Designing a minibinder against a PemK/MazF family toxin

The site on this type II toxin-antitoxin system PemK/MazF family toxin, from Clostridium perfringens, posed a problem of mixed chemistry. Greasy side chains on a helix and nearby strands lay beside polar loops, so a binder had to cover a hydrophobic surface while leaving the polar groups with hydrogen-bonding partners. All structures and binding effects described here were inferred by computation, not observed.

Target sequence: MARKIDTRFKRGDVLLIDLGQEVKGSEQKGKRPCVVISNNRGNGFSPVLTVLSITSQQKAAIPTHVEIEKSLENGLTYDKSLVLAEQVRTISKERVIRKFGTLSEDDMQKVDKAIMKSLFN

Starting binder, 70 residues: DEEEEEEKILKKLEKELEKLIKEYLENEDESKEDLERKLTRVMIDFMTEYGMGFDELKPSLRKVVKKYLN

Predicted complex (target, then binder):
């Protein structure tokens, strides 16, 4: 029998994720909002998600940090948050605590460009 | 064994990245940004499909880019 497709998660979803306490360097730890960047085929069939951390802390203005404003659709609570495109994590779906919402297409386009800059400068 | 499996995954990744770069080099209409977007998508797809991190895959990306674009 074919494995059932998991429909809980899609690209752009903002999730509360337990990243744990053992992290490298300046990586985010603990329970943090994260955005899903893995494609929806992977989101449906893989036991893991690929995500970026989101923070309300002030950080240096660099090309891999994407400022997003809170909205009803994304469920973020601070007026402004940063998506940290250099902090790419692959995490088990078991670490997901709950869903806040989903980023807009416009914000996801900015996130995609920031990921590219993380890989290529 | 696990090391042999990882080597197969990395070789598959490198082959896919190499194909995209060679197509870029032969296509006068493709921008560098378009190539980088395609390479990024392959990296993320491999991370999700095989449960691997950036640190495990970036050396393969760097190797292929250096071989064909430098």
């Amino acid at each position: 029998m074919a494995r059932k497709i998991d429909t809980r998660f899609k690209r752009g979803d903002v999730l509360l994720i337990d990243l744990g306490q053992e992290v490298k360097g300046s990586e985010q730890k603990g329970k943090r909002p994260c955005v899903v960047i893995s494609n929806n085929r992977g989101n449906g069939f893989s036991p893991v998600l690929t995500v970026l951390s989101i923070t309300s802390q002030q950080k240096a203005a660099i090309p891999t940090h994407v400022e997003i404003e809170k909205s009803l659709e994304n469920g973020l609570t601070y007026d402004k948050s940063l998506v940290l495109a250099e902090q790419v994590r692959t995490i088990s779906k078991e670490r997901v605590i709950r869903k806040f919402g989903t980023l807009s297409e416009d914000d996801m386009q900015k996130v995609d460009k920031a990921i590219m800059k993380s890989l290529f400068n | 064994d696990e090391e042999e499996e990882e080597e197969k995954i990395l070789k598959k990744l490198e082959k896919e990245l190499e194909k995209l770069i060679k197509e870029y080099l032969e296509n006068e209409d493709e921008s560098k940004e378009d190539l980088e977007r395609k390479l990024t998508r392959v990296m993320i797809d491999f991370m999700t499909e095989y449960g691997m991190g950036f640190d495990e895959l970036k050396p393969s990306l760097r190797k292929v880019v250096k071989k064909y674009l430098n």

The binder's second helix supplied most of the starting contacts, running from the target's helical I115, M116, L119 and F120 to its strand residues T50 and V88. The third helix also reached the target's V88, L119 and F120. A script chose the mutations, each time altering the best design so far.

The first step combined F54->L and L61->Y in the binder's third helix, and the complex was predicted to be looser than with the starting design. L54 kept the phenylalanine's contacts with target V88 and L119, but Y61 touched only F120, where leucine had also reached L119. Binder I44 lost target I115, and binder K58 lost L119. The reshaped pair may have fitted this hydrophobic patch less well, and the start was kept.

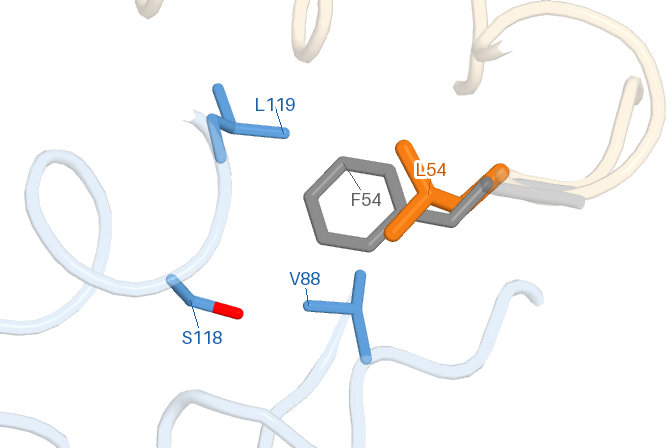
F54->L near target V88, S118 and L119, with the old side chain gray, the new one orange and target residues blue. The close-ups each come from a single predicted structure, whose polar contacts are dashed; the description keeps to bonds found in a majority of the models.

Predicted binding after E36->Q, in the second helix, was about the same. Glutamine lay against target F120 as glutamate had, and binder I44 added a contact with target T50. The charge seemed dispensable beside the aromatic ring, but the mutation was not adopted.

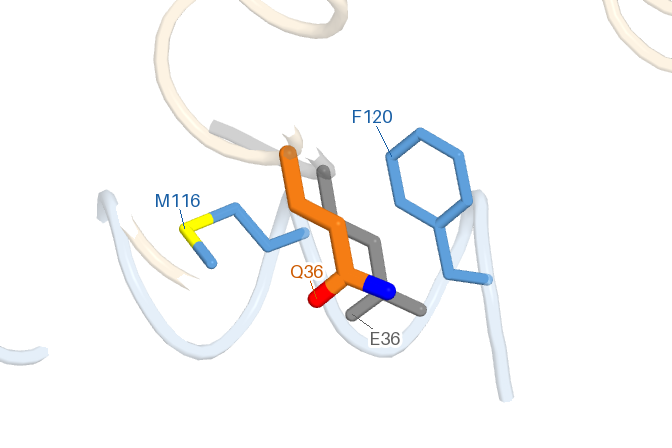
E36->Q beside target M116 and F120.

The next step paired E36->Q with K58->E, and the computed verdict was inconsequential. Q36 still met target F120, while E58, in the third helix, gave up the lysine's contact with L119. Binder I44 gained target T50, but binder M43 and L61 lost L119, and F54 lost V88. These losses carried no evident cost, and the start remained in place.

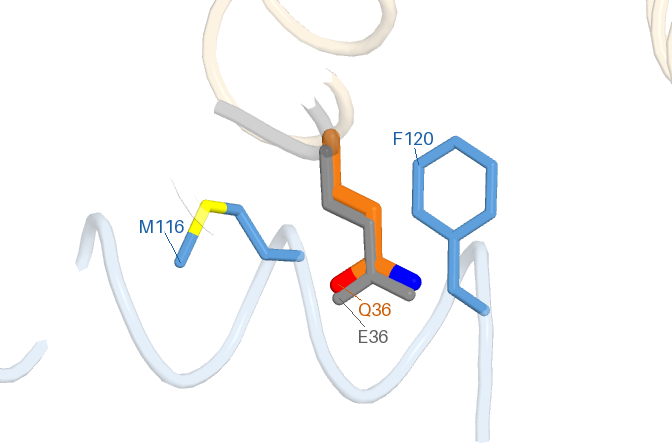
E36->Q, from the double mutant, with target M116 and F120.

For the variant with E36->D and L61->D, modelled binding was far weaker than for the best design so far. Both original residues had touched target F120, and L61 had also covered L119. The variant could not be placed reliably, so its contacts were unknown. A short, charged aspartate would plausibly be a poor substitute for leucine against two hydrophobic side chains.

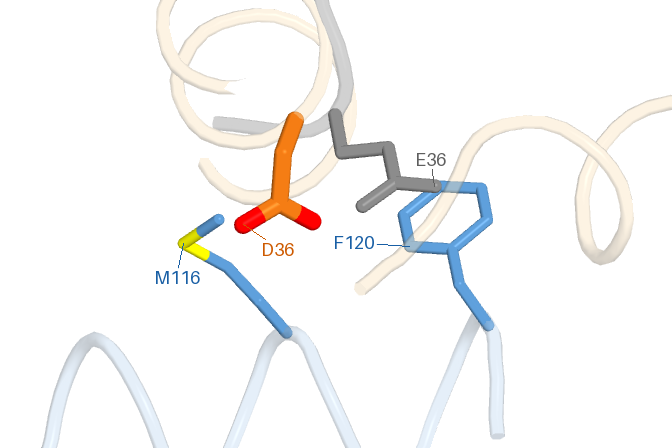
E36->D overlaid on the earlier pose, near target M116 and F120.

The binder with E18->I and E36->Q was a far weaker predicted hit, with no dependable binding position. Since E36->Q alone had been neutral, suspicion fell on E18->I. Yet E18 sat in the first helix and made no regular contact with the target, so the contacts did not explain the result.

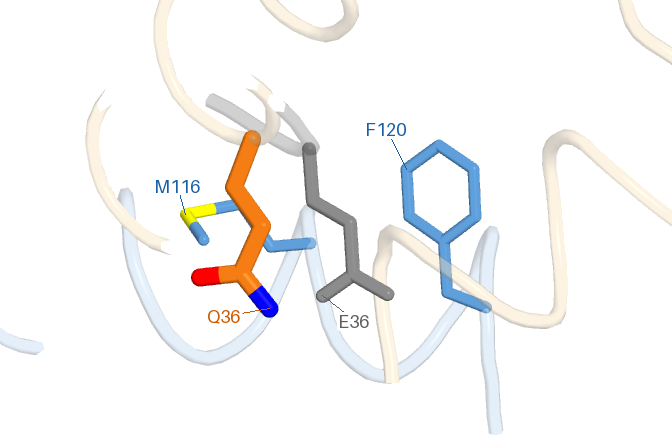
E36->Q superimposed on the earlier pose, with target M116 and F120.

With I44->K, F54->I and L61->M, the complex was expected to be far looser. Binder I44, in the second helix, had rested against target I37 and I115, while F54 and L61 had covered V88, L119 and F120 between them. No trustworthy arrangement emerged. Burying a lysine's charge may have been costly, although three hydrophobic positions had changed at once.

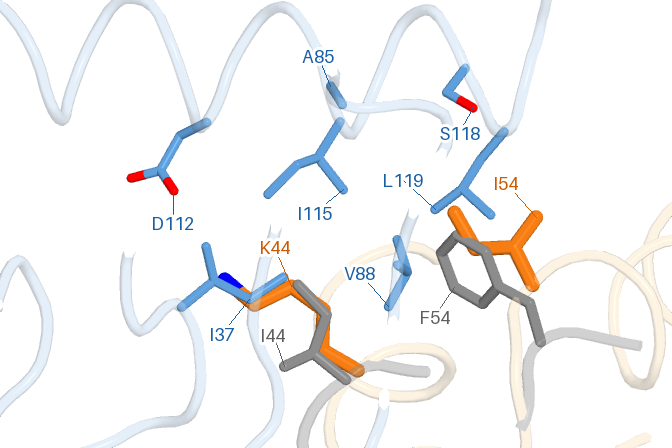
F54->I and I44->K among target I37, V88, I115 and L119.

Computed binding after G51->A was stronger. In the loop between the binder's second and third helices, glycine had only grazed target V48 and T90. Alanine made a definite contact with V48, and binder I44 gained target T50. The added methyl group probably filled a small space against the valine, and it may also have stiffened the loop. This variant became the best design so far.

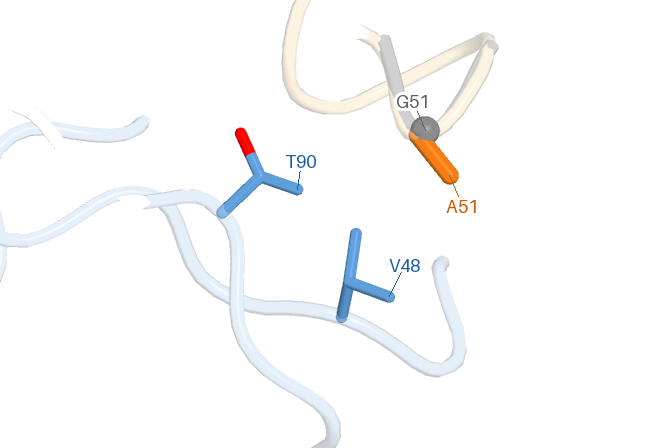
G51->A next to target V48 and T90.

For L39->Q, R41->Y and L61->V together, the predicted verdict was heavily detrimental. Binder L39 and L61 had both touched target F120. Binder R41, on the second helix, had donated a hydrogen bond to the backbone of target I37, despite lying near the like charge of target R11. The variant's placement was uncertain, but losing that bond or thinning the hydrophobic cover on F120 could each have contributed.

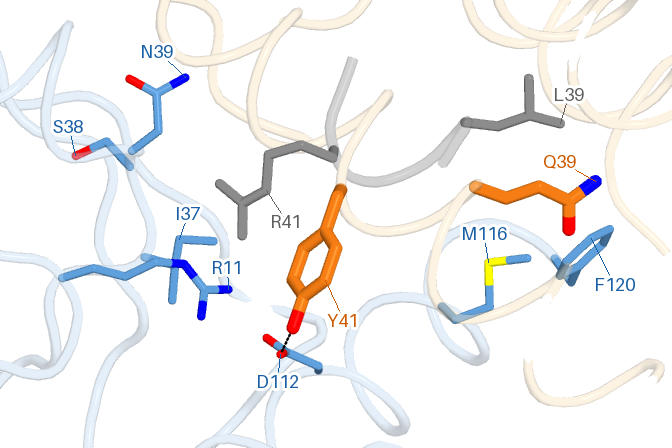
R41->Y and L39->Q with target R11, I37, M116 and F120.

The variant carrying R41->E and I44->V was predicted to bind more weakly than the G51->A design, which was retained. Glutamate might have been expected to suit target R11, but it found no lasting partner, and its side chain could not donate the hydrogen bond to the I37 backbone. V44, one carbon shorter than isoleucine, kept target I37 and T50 but no longer reached I115. Either loss could have outweighed the relief of charge repulsion.

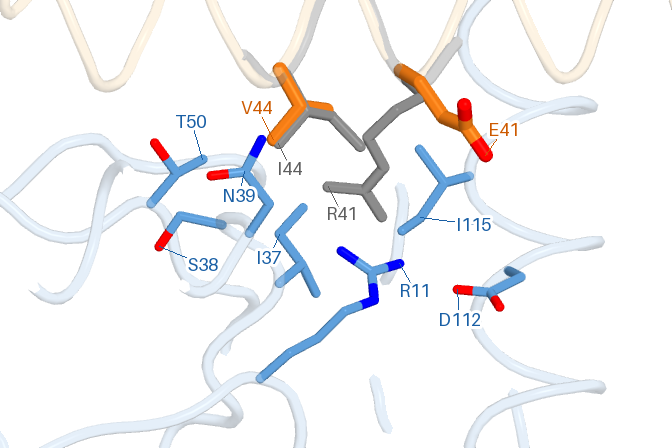
I44->V and R41->E near target R11, I37, T50 and I115.

The binder with D1->S and K58->E was a stronger hit in the prediction and became the best design so far. Position 1, at the chain's tip, stayed clear of the target, and E58 lost the lysine's glancing contact with target S118 and L119. The gains came elsewhere: binder D55 formed a salt bridge with target K24, and binder R62 hydrogen-bonded to the L119 backbone. The effect thus looked indirect. Neither mutation could take sole credit, and K58->E had earlier been part of a neutral pair.

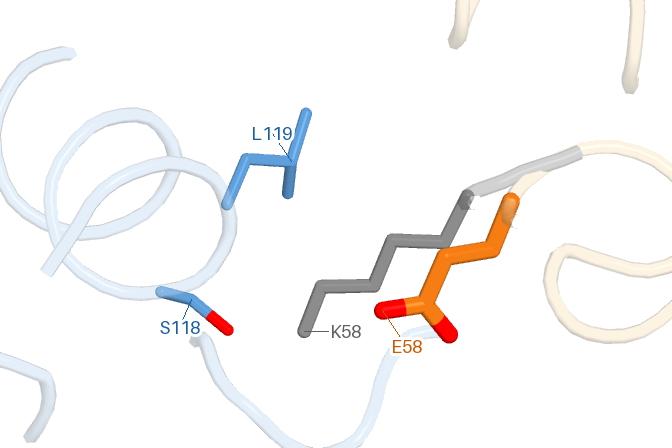
K58->E beside target S118 and L119.

The complex bearing L39->M was likely no different in predicted strength from the best design so far. Methionine met target F120 just as leucine had, suggesting that either hydrophobic side chain could serve against the ring. The mutation was set aside.

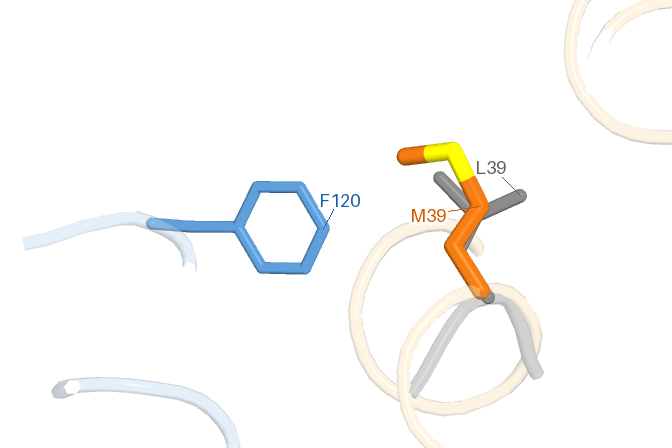
L39->M alongside target F120.

Modelled binding after E36->D, I44->S and L61->D was far weaker. In the parent, binder E36 and L61 touched target F120, and I44 bridged I37, T50 and I115. The variant had no credible docked position. As with the earlier aspartate pair, small polar side chains probably covered the greasy surface poorly, and the serine's own share could not be separated.

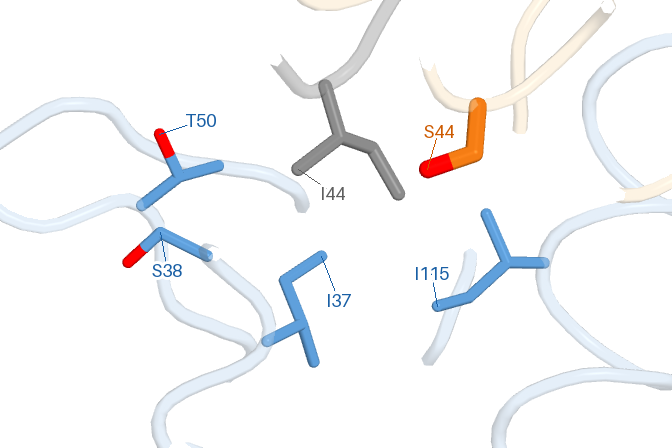
I44->S overlaid on the earlier pose, among target I37, S38, T50 and I115.

The next step combined S31->T, E36->Q and L39->M, and the computed verdict was beneficial. Loop position 31 stayed off the target, M39 kept the contact with F120, and Q36 now touched M116 as well as F120. A neutral amide may have settled more readily than a carboxylate against these nonpolar residues. However, E36->Q and L39->M had each been neutral in earlier backgrounds, so the gain belonged to the combination. All three were carried forward.

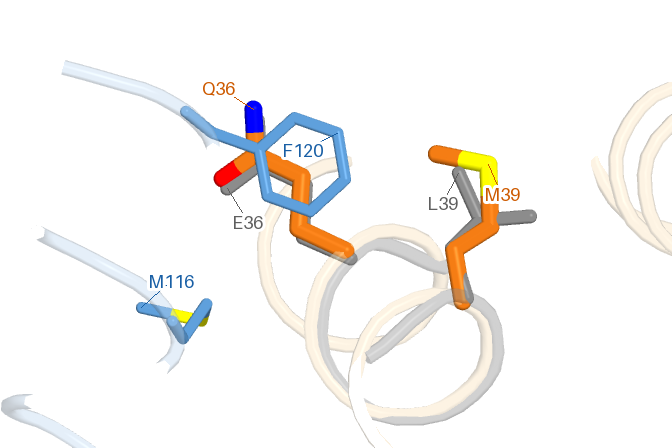
E36->Q and L39->M with target M116 and F120.

For the Q36->M variant, predicted binding was on par with the best design so far. Methionine touched the same target residues, M116 and F120, while binder M47 lost target T50. Extra hydrophobicity at position 36 brought no apparent reward, and glutamine stayed.

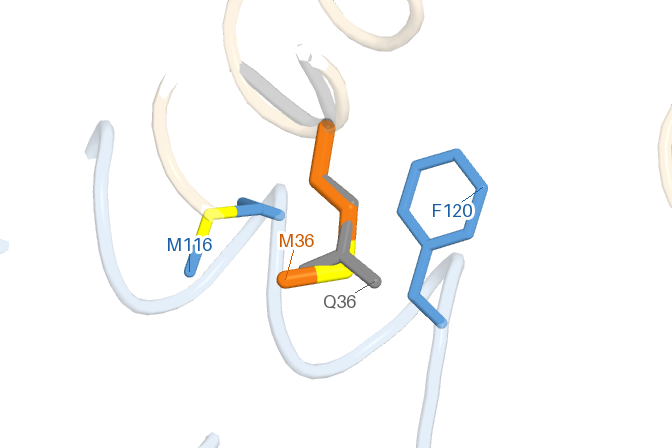
Q36->M beside target M116 and F120.

The binder with E30->M and L61->I was a far weaker predicted hit. Loop position 30 had no regular target contact in either form. I61 touched target M116 and L119 instead of L119 and F120, and the binder shifted on the target. Binder K32 and L35 picked up F120, E33 moved from M116 to K113, and T40 lost both M116 and L119. Isoleucine branches closer to the backbone than leucine and may have disturbed the fit, though the loop mutation could not be excluded.

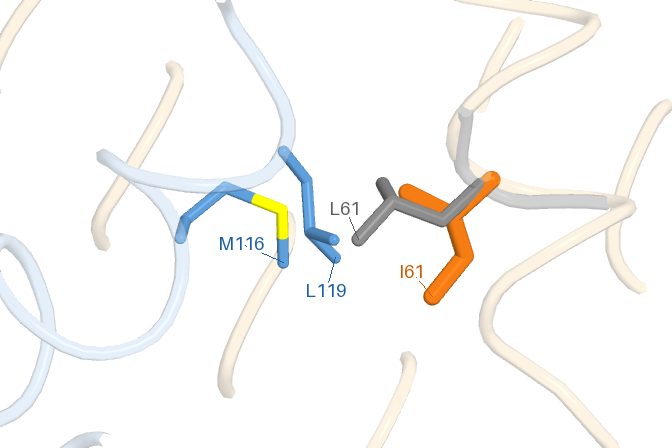
L61->I near target M116 and L119, with the old binder laid onto the new pose.

With R41->T, I44->L and R62->M, the modelled complex was far looser. T41 and M62 lost the arginines' hydrogen bonds to the backbone of target I37 and L119, respectively. L44 kept only I37, losing T50 and I115. Binder T40, M43 and M47 also lost target I115, L119 and T50, in that order. Polar anchoring and hydrophobic fit seemed to have suffered together.

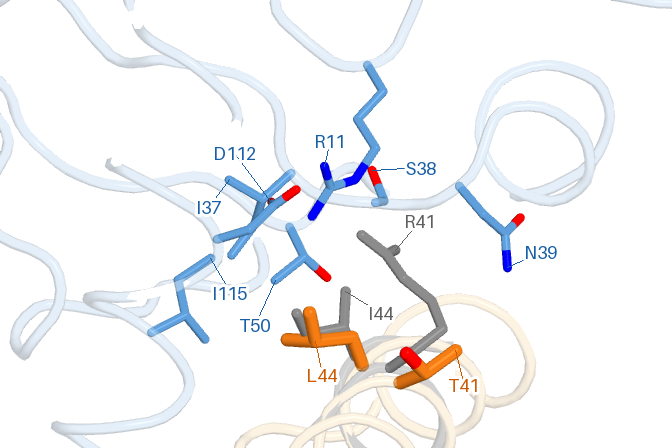
I44->L and R41->T among target R11, I37, T50 and I115.

Binding after E33->D and L61->E was predicted to be far weaker. Binder E33, on the second helix, had leaned against target M116, and L61 against L119 and F120. The variant could not be positioned with any assurance. Aspartate shortened the reach at 33, but a charge at the hydrophobic position 61 was the likelier difficulty.

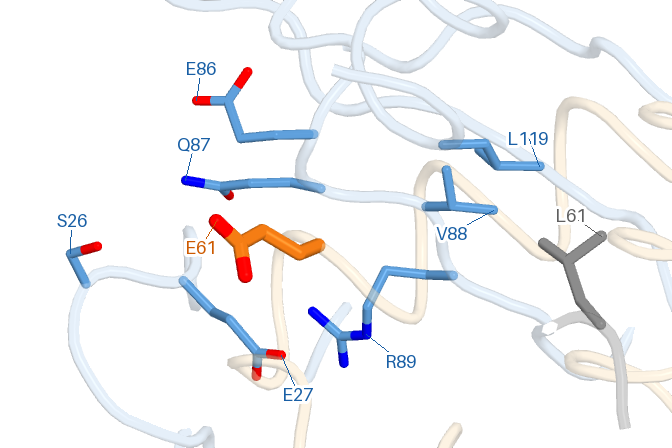
L61->E superimposed on the earlier pose, with target E27, V88, R89 and L119.

For I44->M with T48->V, the computed verdict was severely detrimental, and no reliable complex emerged. Binder T48, on the second helix, had touched target S38 and G42, with a backbone hydrogen bond to S46 and a further hydrogen bond to T50. Valine has a similar shape but lacks the hydroxyl, which probably suited this polar spot. Methionine may also have fitted less snugly than isoleucine among target I37, T50 and I115.

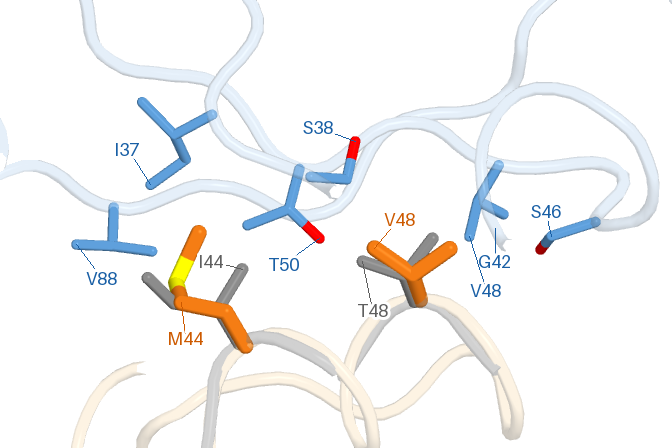
T48->V and I44->M overlaid on the earlier pose, with target I37, S38, S46 and T50.

The best design overall carried D1->S, S31->T, E36->Q, L39->M, G51->A and K58->E. It was predicted to bind far better than the start, with a confidently modelled interface.

Final sequence: SEEEEEEKILKKLEKELEKLIKEYLENEDETKEDLQRKMTRVMIDFMTEYAMGFDELEPSLRKVVKKYLN

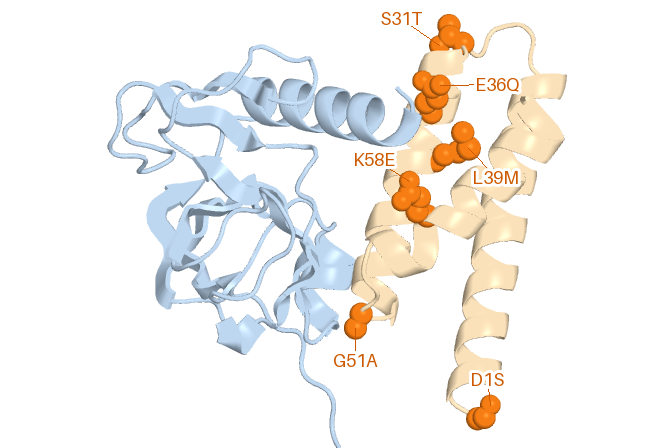
The final complex, with the target pale blue, the binder pale orange and the side chains that differ from the start as orange spheres.

The predictions favored hydrophobic cover over the target's I115, M116, L119 and F120, supplied chiefly by binder T40, M43, F54 and L61, with leucine or methionine at 39. Binder I44 and M47 extended that cover to target I37, T50 and V88. Every variant that replaced I44 or L61 fared worse, even with similar side chains, although neither position was mutated alone. Alanine at binder 51, against target V48, was the one gain isolated by a single mutation. Position 36 was more forgiving, accepting glutamate, glutamine or methionine.

Around this core, the predictions favored keeping the binder's hydrogen bonds: R41 and R62 to the backbone of target I37 and L119, D45 to target N39, T48 to target S46 and T50, and the M52 backbone to target T90. They argued against charges or small polar residues at binder 44 and 61, and against removing R41 merely because target R11 lay nearby. They also gave no reason to treat residues outside the interface, such as binder E18, as safe to change.